Nanobody substitutions against a bacterial protein

The target is a bacterial large polyvalent protein associated domain-containing protein.

Target sequence: MEVKLTYKGMDSWSRPVYEDENGTLWKDVDPRKHREPDLCTSVYNAFDGEPDTNMKYMNKYEYAELVFIPERVTW

Starting nanobody binder, numbered sequentially rather than by an antibody scheme: QLQLVESGGGLVQAGGSLRLSCTASGSADVIGWFRQGPGKEREFVAYIYVDDGSTYYADSVKGRFTISRDNAKNTLYLQMNSLKSEDTAVYYCAADQRLPPKVKDVWGKGTRVTVSS

Modelled complex:
Amino acid sequence: MEVKLTYKGMDSWSRPVYEDENGTLWKDVDPRKHREPDLCTSVYNAFDGEPDTNMKYMNKYEYAELVFIPERVTW
Amino acid sequence: QLQLVESGGGLVQAGGSLRLSCTASGSADVIGWFRQGPGKEREFVAYIYVDDGSTYYADSVKGRFTISRDNAKNTLYLQMNSLKSEDTAVYYCAADQRLPPKVKDVWGKGTRVTVSS
């Protein structure tokens, strides 16, 4: 499946935050260049919430294709 | 449980230098410094990644502050040079602790830095 991730800004930890098509917020907790994105949900779906569940442990997203809009933000 | 303990804060004159330390009781993938000045929101200062040593700095401290790590002592340092009154803040050590399936923010108690003019 395809997951479209629209960039919404940086949180207070300087993590890029994206919103998917369902309104779920995802934080990239490893935004280094040349590293794969490491996306976590956010507690209470809050922009500055603490990271919650990592996408890689969620069966729904196994083999998901990520589309970053306009592009993946890195440090 | 990961615990972070800061030390090295104090009173210093503008233009001076100070080195903060943070000792970690366990492992983390990324460790860094934040600060909160009087009446301000907490703000990012610097990160270091444990695996490759890459660093990232807030623009306000770039060129004046240096983050480093002593792997043998599991200790993080923040060398602060050319200090300004606006650097006055409580400095917090912080880390991402990976506890699958979650990632958790871990904070130290803070160490106070006061820069007098």
């Amino acid at each position: 499946m395809e997951v479209k991730l629209t960039y919404k800004g940086m949180d207070s930890w300087s993590r890029p935050v994206y919103e998917d098509e369902n309104g779920t917020l995802w934080k990239d907790v490893d935004p280094r260049k040349h590293r794969e994105p490491d996306l976590c949900t956010s507690v209470y779906n809050a922009f500055d919430g603490e990271p919650d569940t990592n996408m890689k442990y969620m069966n729904k997203y196994e083999y998901a294709e990520l589309v970053f809009i306009p592009e993946r933000v890195t440090w | 449980q990961l615990q972070l303990v800061e030390s090295g804060g104090g009173l210093v004159q503008a233009g001076g230098s100070l080195r903060l330390s943070c000792t970690a009781s366990g492992s983390a993938d990324v460790i860094g410094w934040f600060r909160q000045g009087p009446g301000k929101e907490r703000e990012f200062v610097a990160y270091i990644y444990v695996d490759d040593g890459s660093t990232y700095y807030a623009d306000s401290v770039k060129g004046r502050f240096t983050i480093s790590r002593d792997n043998a002592k599991n200790t993080l340092y923040l060398q602060m040079n050319s200090l300004k009154s606006e650097d006055t803040a409580v400095y917090y050590c912080a880390a991402d602790q990976r506890l699958p399936p979650k990632v958790k923010d871990v904070w130290g108690k803070g160490t106070r830095v006061t820069v007098s003019s």

All structures and binding outcomes here are computed predictions, not measurements.

1. Binder D96 only grazes target W13, R15 and V29. Is the D96L variant a weaker or stronger partner for the target? Prediction: Much stronger, it appears. The leucine rests against target V29, and binder D105 gains contact with target P51. A nonpolar side chain probably suits the valine's surroundings better than a charge that is costly to bury. D96L is carried forward.

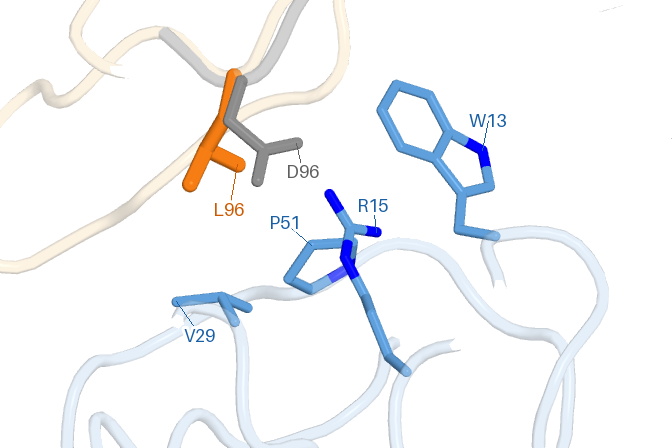
D96L near target W13, R15, V29 and P51, with the old side chain gray, the new one orange and target residues blue. These views use one predicted model apiece and draw its polar contacts as dashes; the text follows the consensus of the predictions, so the two can differ.

2. Binder S54 brushes target R32, while binder P101 meets target Y57 and makes a backbone hydrogen bond with N54. Binder D105 lies against target W13, E50 and P51 and forms a salt bridge with R15. What happens to binding with S54T+P101E+D105T? Prediction: It probably deteriorates sharply, so the variant is dropped. T54 reaches R32 and the backbone bond survives, but the R15 bridge disappears, and binder positions 100 and 101 both lose target Y57. These losses may explain the decline, though no substitution can be blamed individually.

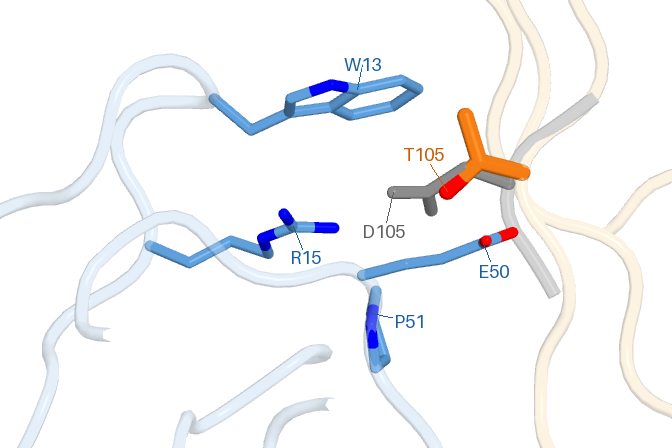
D105T with target W13, R15, E50 and P51.

3. Binder Y49 leans on target R32 and W75, and binder A95 skims target W13. By your best estimate, does Y49Q+A95Y strengthen, weaken or preserve binding? Prediction: Weakens it greatly, by this estimate. The variant cannot be placed reliably on the target, so its contacts are unknown. Losing one ring or making room for the other could be responsible, and neither substitution is kept.

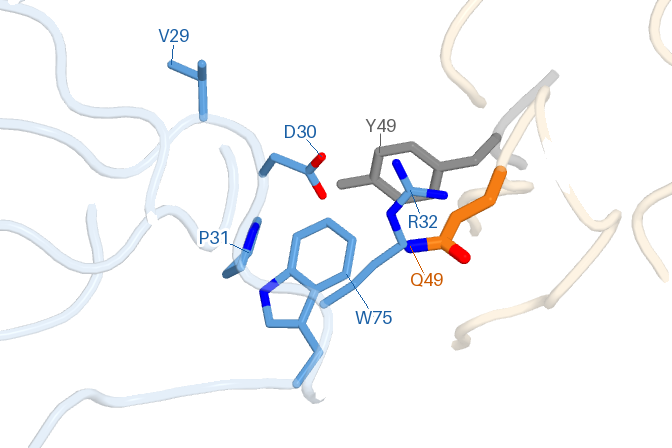
Y49Q, overlaid on the earlier design's pose, with target V29, D30, P31, R32 and W75.

4. Binder L96 sits against target V29. If L96F went in, would the complex be more or less stable? Prediction: Less stable. Phenylalanine still reaches V29, so the contacts offer no clear explanation. Its larger, flat ring may fit less comfortably than leucine, which stays.

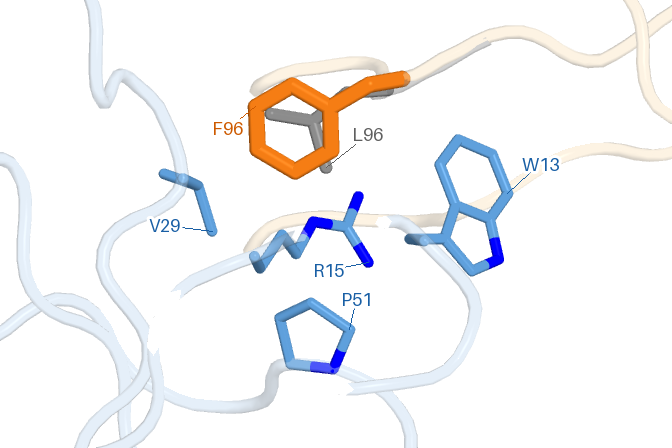
L96F with target W13, R15, V29 and P51.

5. Binder Y56 rests on target W75. I need a binder at least as good as the best design so far; does Y56R clear that bar? Prediction: Yes, it roughly matches it. Arginine also lies against W75, and its flat guanidinium group may stand in for the ring. With no clear gain, Y56 stays.

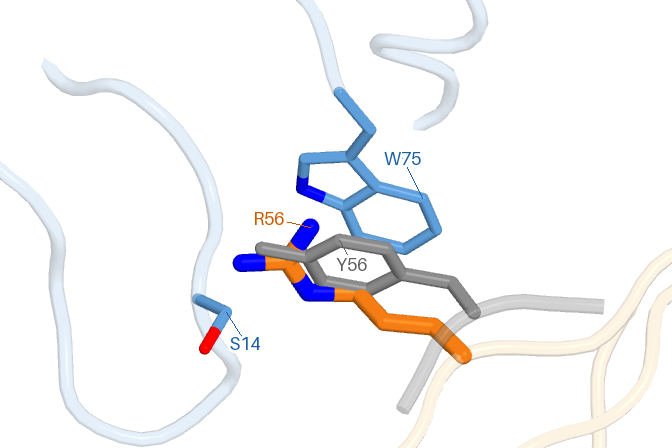
Y56R with target S14 and W75.

6. Binder S54 hardly reaches target R32. Could you tell me whether S54Y improves affinity? Prediction: Yes, modelled affinity improves. The tyrosine settles against R32, probably because a broad aromatic face can cover an arginine as little serine cannot. S54Y joins D96L in the best design so far.

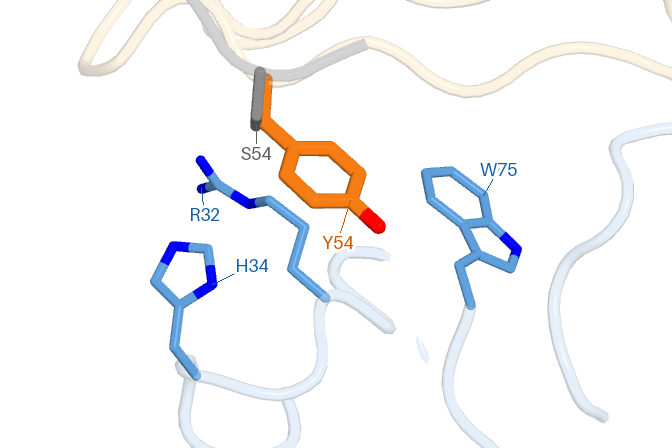
S54Y with target R32, H34 and W75.

7. Binder Y47 touches target W13 and W75 and hydrogen-bonds to the W13 backbone. Is the Y47W variant a weaker or stronger partner? Prediction: Weaker, it appears. Tryptophan makes the same contacts, leaving the cause unclear, although its bulk may be awkward beside the target's tryptophans. Y47 is retained.

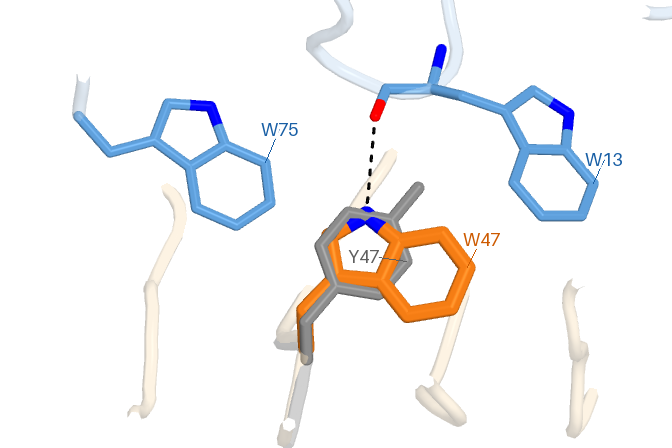
Y47W with target W13 and W75.

8. Binder A28 has no lasting contact with the target, while binder K102 forms a salt bridge with target D52. What happens to binding when the binder carries A28Y+K102R? Prediction: Binding probably deteriorates. Y28 finds no consistent partner, and R102 touches target D52 without the bridge. That loss might matter, but the two substitutions' effects cannot be separated here. The pair is set aside.

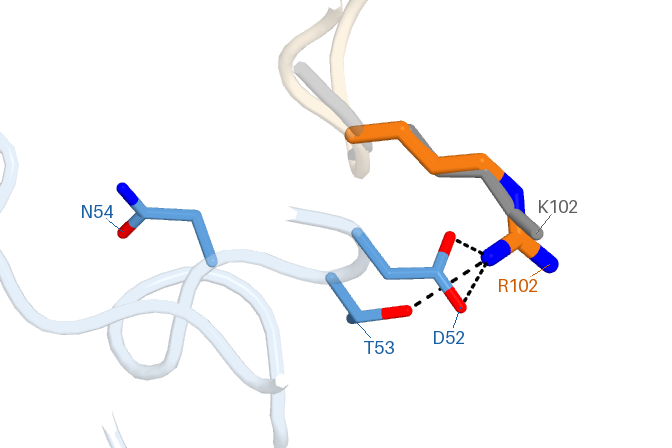
K102R with target D52, T53 and N54.

9. Binder D105 pairs with the charge of target R15, contacts W13, E50 and P51, and hydrogen-bonds through its backbone to E50. Would you estimate that D105Y strengthens, weakens or preserves binding? Prediction: Weakens it, by this estimate. A hydrogen bond to R15 replaces the salt bridge, and the E50 contacts vanish. Binder Y47 and A94 lose target W13, while new contacts, including binder F44 with W13, seem not to compensate. The charge pair probably matters, and D105 stays.

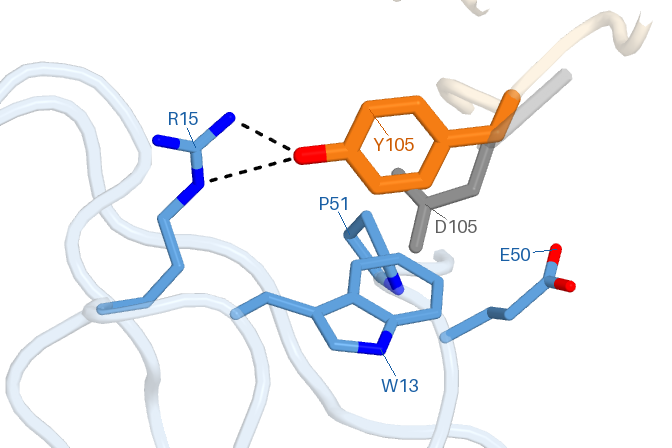
D105Y with target W13, R15, E50 and P51.

10. Binder A95 lies at the fringe of target W13, and binder D105 holds target R15 and E50. Would A95Y+D105P make the complex more or less stable? Prediction: Less stable, so neither is adopted. Y95 does not engage the target consistently. Proline still touches target W13, E50 and P51, but has neither the charge for the R15 bridge nor a backbone NH to donate to E50. Losing those bonds is a plausible cause, though A95Y may contribute.

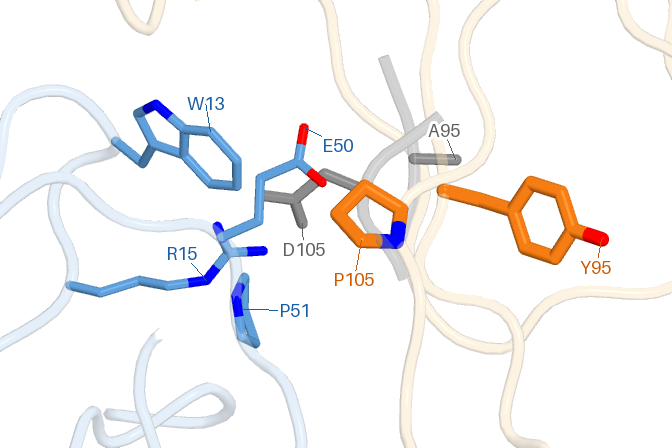
A95Y+D105P with target W13, R15, E50 and P51.

11. Binder Y49 now spans target D30, R32 and W75. Is the Y49V variant at least as good as the best design so far? Prediction: No, it falls short. Valine keeps only R32, suggesting that the ring's reach is needed to cover this patch. Y49 remains.

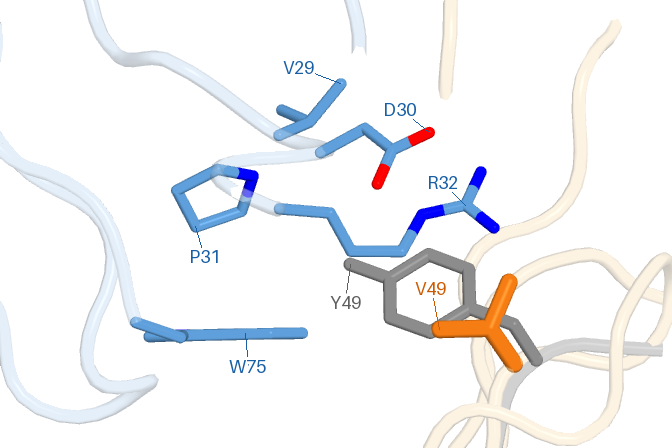
Y49V with target V29, D30, P31, R32 and W75.

12. Binder V30 and L99 make no persistent target contact, and binder K102 pairs with target D52. Could you tell me whether V30S+L99I+K102R improves affinity? Prediction: Yes, affinity is expected to improve. S30 and I99 remain unengaged, and this time R102 keeps the salt bridge. Binder F44 gains target W13, and binder Y49 hydrogen-bonds to the backbone of target V29, while binder Y47 loses its bond to W13. A subtle reseating of the binder may be responsible, but no single substitution can be credited. All three are carried forward.

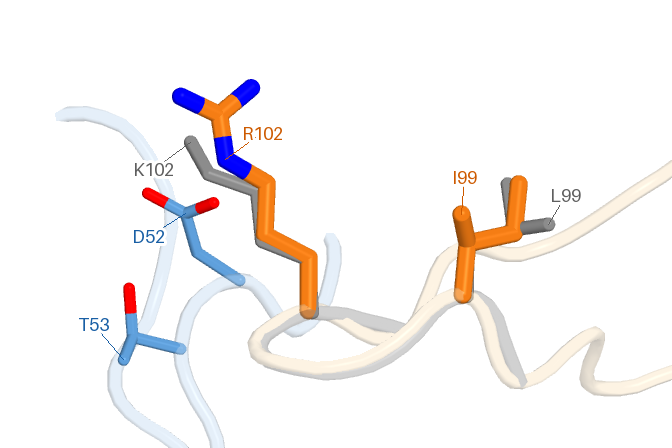
L99I+K102R with target D52 and T53.

13. Binder A28 still lacks a regular target partner, and binder K104 just brushes target P51. Is the A28Y+K104R variant a weaker or stronger partner? Prediction: Stronger, it appears. Neither new side chain adds a firm contact. Target W75 gains binder F44 and loses binder Y54, an exchange that does not clearly explain the improvement. Both substitutions enter the best design so far.

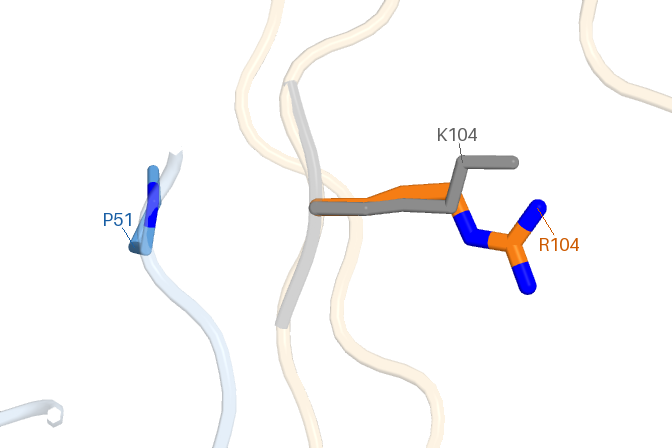
K104R with target P51.

14. Binder Y56 lies against target W75. What happens to binding with Y56F? Prediction: It probably stays level. Phenylalanine keeps that contact, although binder F44 loses its own with W75. The tyrosine hydroxyl seems to contribute little, and the substitution is not taken up.

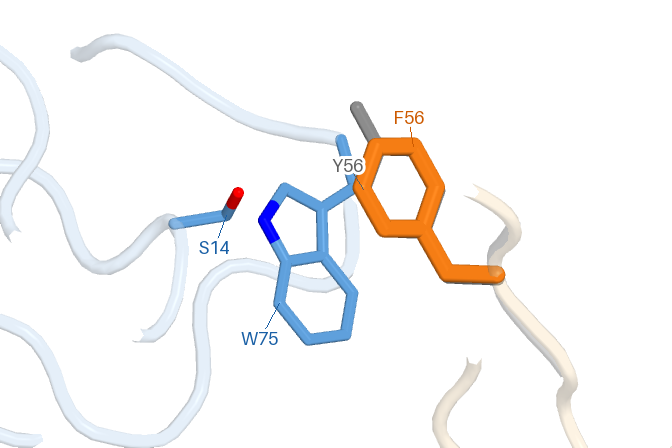
Y56F with target S14 and W75.

15. With binder Y56 still beside target W75, what is your estimate for Y56W: is binding strengthened, weakened or preserved? Prediction: Preserved, by this estimate. Tryptophan meets W75, and binder F44 again slips away from it. The larger ring finds no additional partner, which may be why it brings no benefit. Y56 stays.

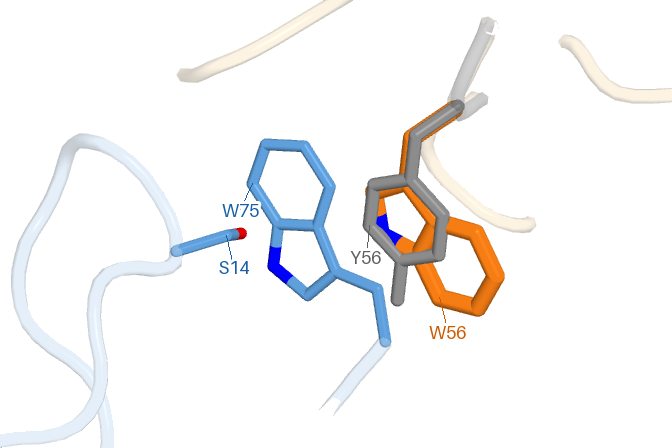
Y56W with target S14 and W75.

16. Binder V50 has no sustained contact with the target. If V50T went in, would the complex be more or less stable? Prediction: About equally stable. Threonine does not engage the target either, and its similar branched shape probably disturbs little. V50 is kept.

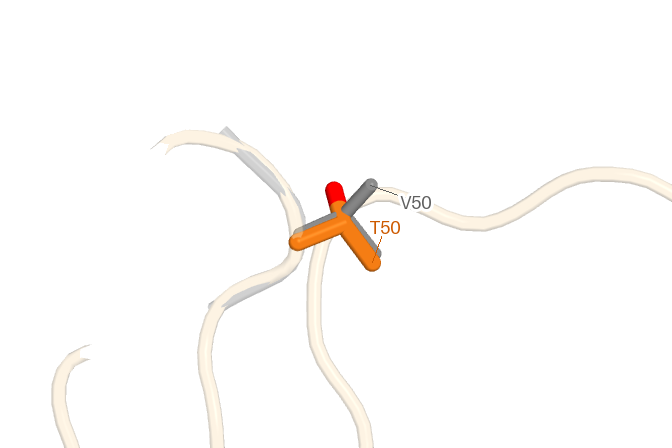
V50T, with no target residue near enough to be drawn.

17. Binder Y47 nestles against target W13 and W75. I need at least the equal of the best design so far; does Y47R clear that bar? Prediction: No, it falls far short. Arginine still touches both tryptophans, while binder F44 loses target W75 and binder V103 gains target N54. These shifts hardly explain so large a decline, but burying a charge among aromatic rings, near target R15, may be costly. Y47 stays.

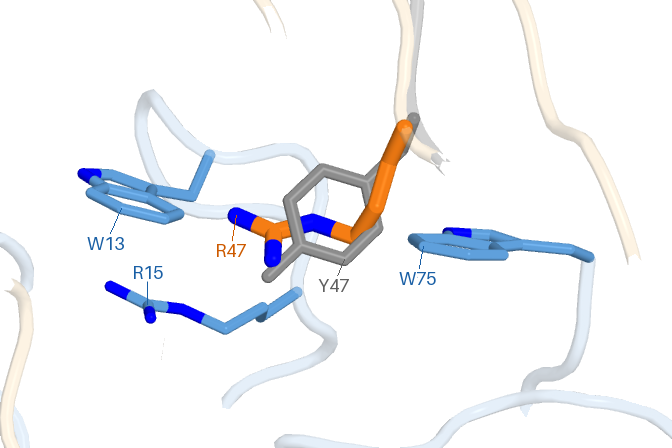
Y47R with target W13, R15 and W75.

The best design overall is variant 13, which carries A28Y+V30S+S54Y+D96L+L99I+K102R+K104R. It is predicted to be a far better binder than the start, and its interface is modelled with confidence.

Final sequence: QLQLVESGGGLVQAGGSLRLSCTASGSYDSIGWFRQGPGKEREFVAYIYVDDGYTYYADSVKGRFTISRDNAKNTLYLQMNSLKSEDTAVYYCAALQRIPPRVRDVWGKGTRVTVSS

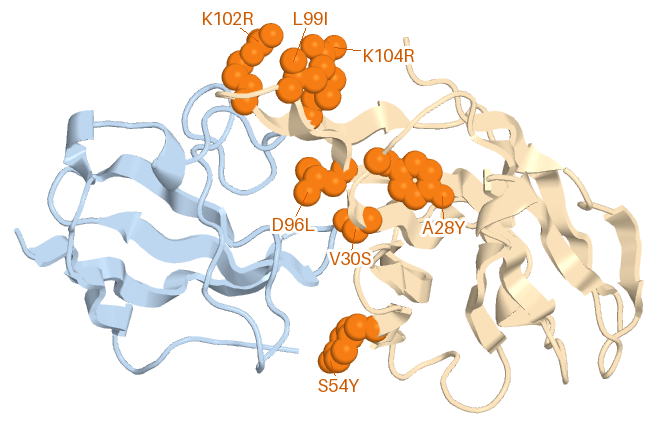
The final complex, with the target pale blue, the binder pale orange and side chains that differ from the start as orange spheres.

What does this target want from a binder? The predictions favor mostly aromatic cover for its tryptophans: binder F34, F44, Y47, A94 and W107 surround target W13, and binder F44, Y47, Y49 and Y56 meet target W75. Among the side chains tried, tyrosine does best at binder positions 47, 49 and 54, the last two lying against target R32. Binder position 96 favors a medium-sized nonpolar residue, leucine, against target V29, whereas position 56 accepts several rings or arginine about equally.

The predictions also favor aspartate at binder position 105, opposite target R15. Other modelled salt bridges join binder D51 to target R32 and R35, binder D52 to target R32, and binder R98 to target D38, though these positions are never varied. Binder P101 and V103 add backbone hydrogen bonds with target N54 and D52, respectively.

On these predictions, the binder should avoid arginine or tryptophan at 47, a short side chain such as valine at 49, aspartate or phenylalanine at 96, and loss of the negative charge at 105. The substitutions at 28, 30, 99, 102 and 104 are supported only in combination: A28Y and K102R fare worse as a pair on an earlier design, yet both belong to the final one.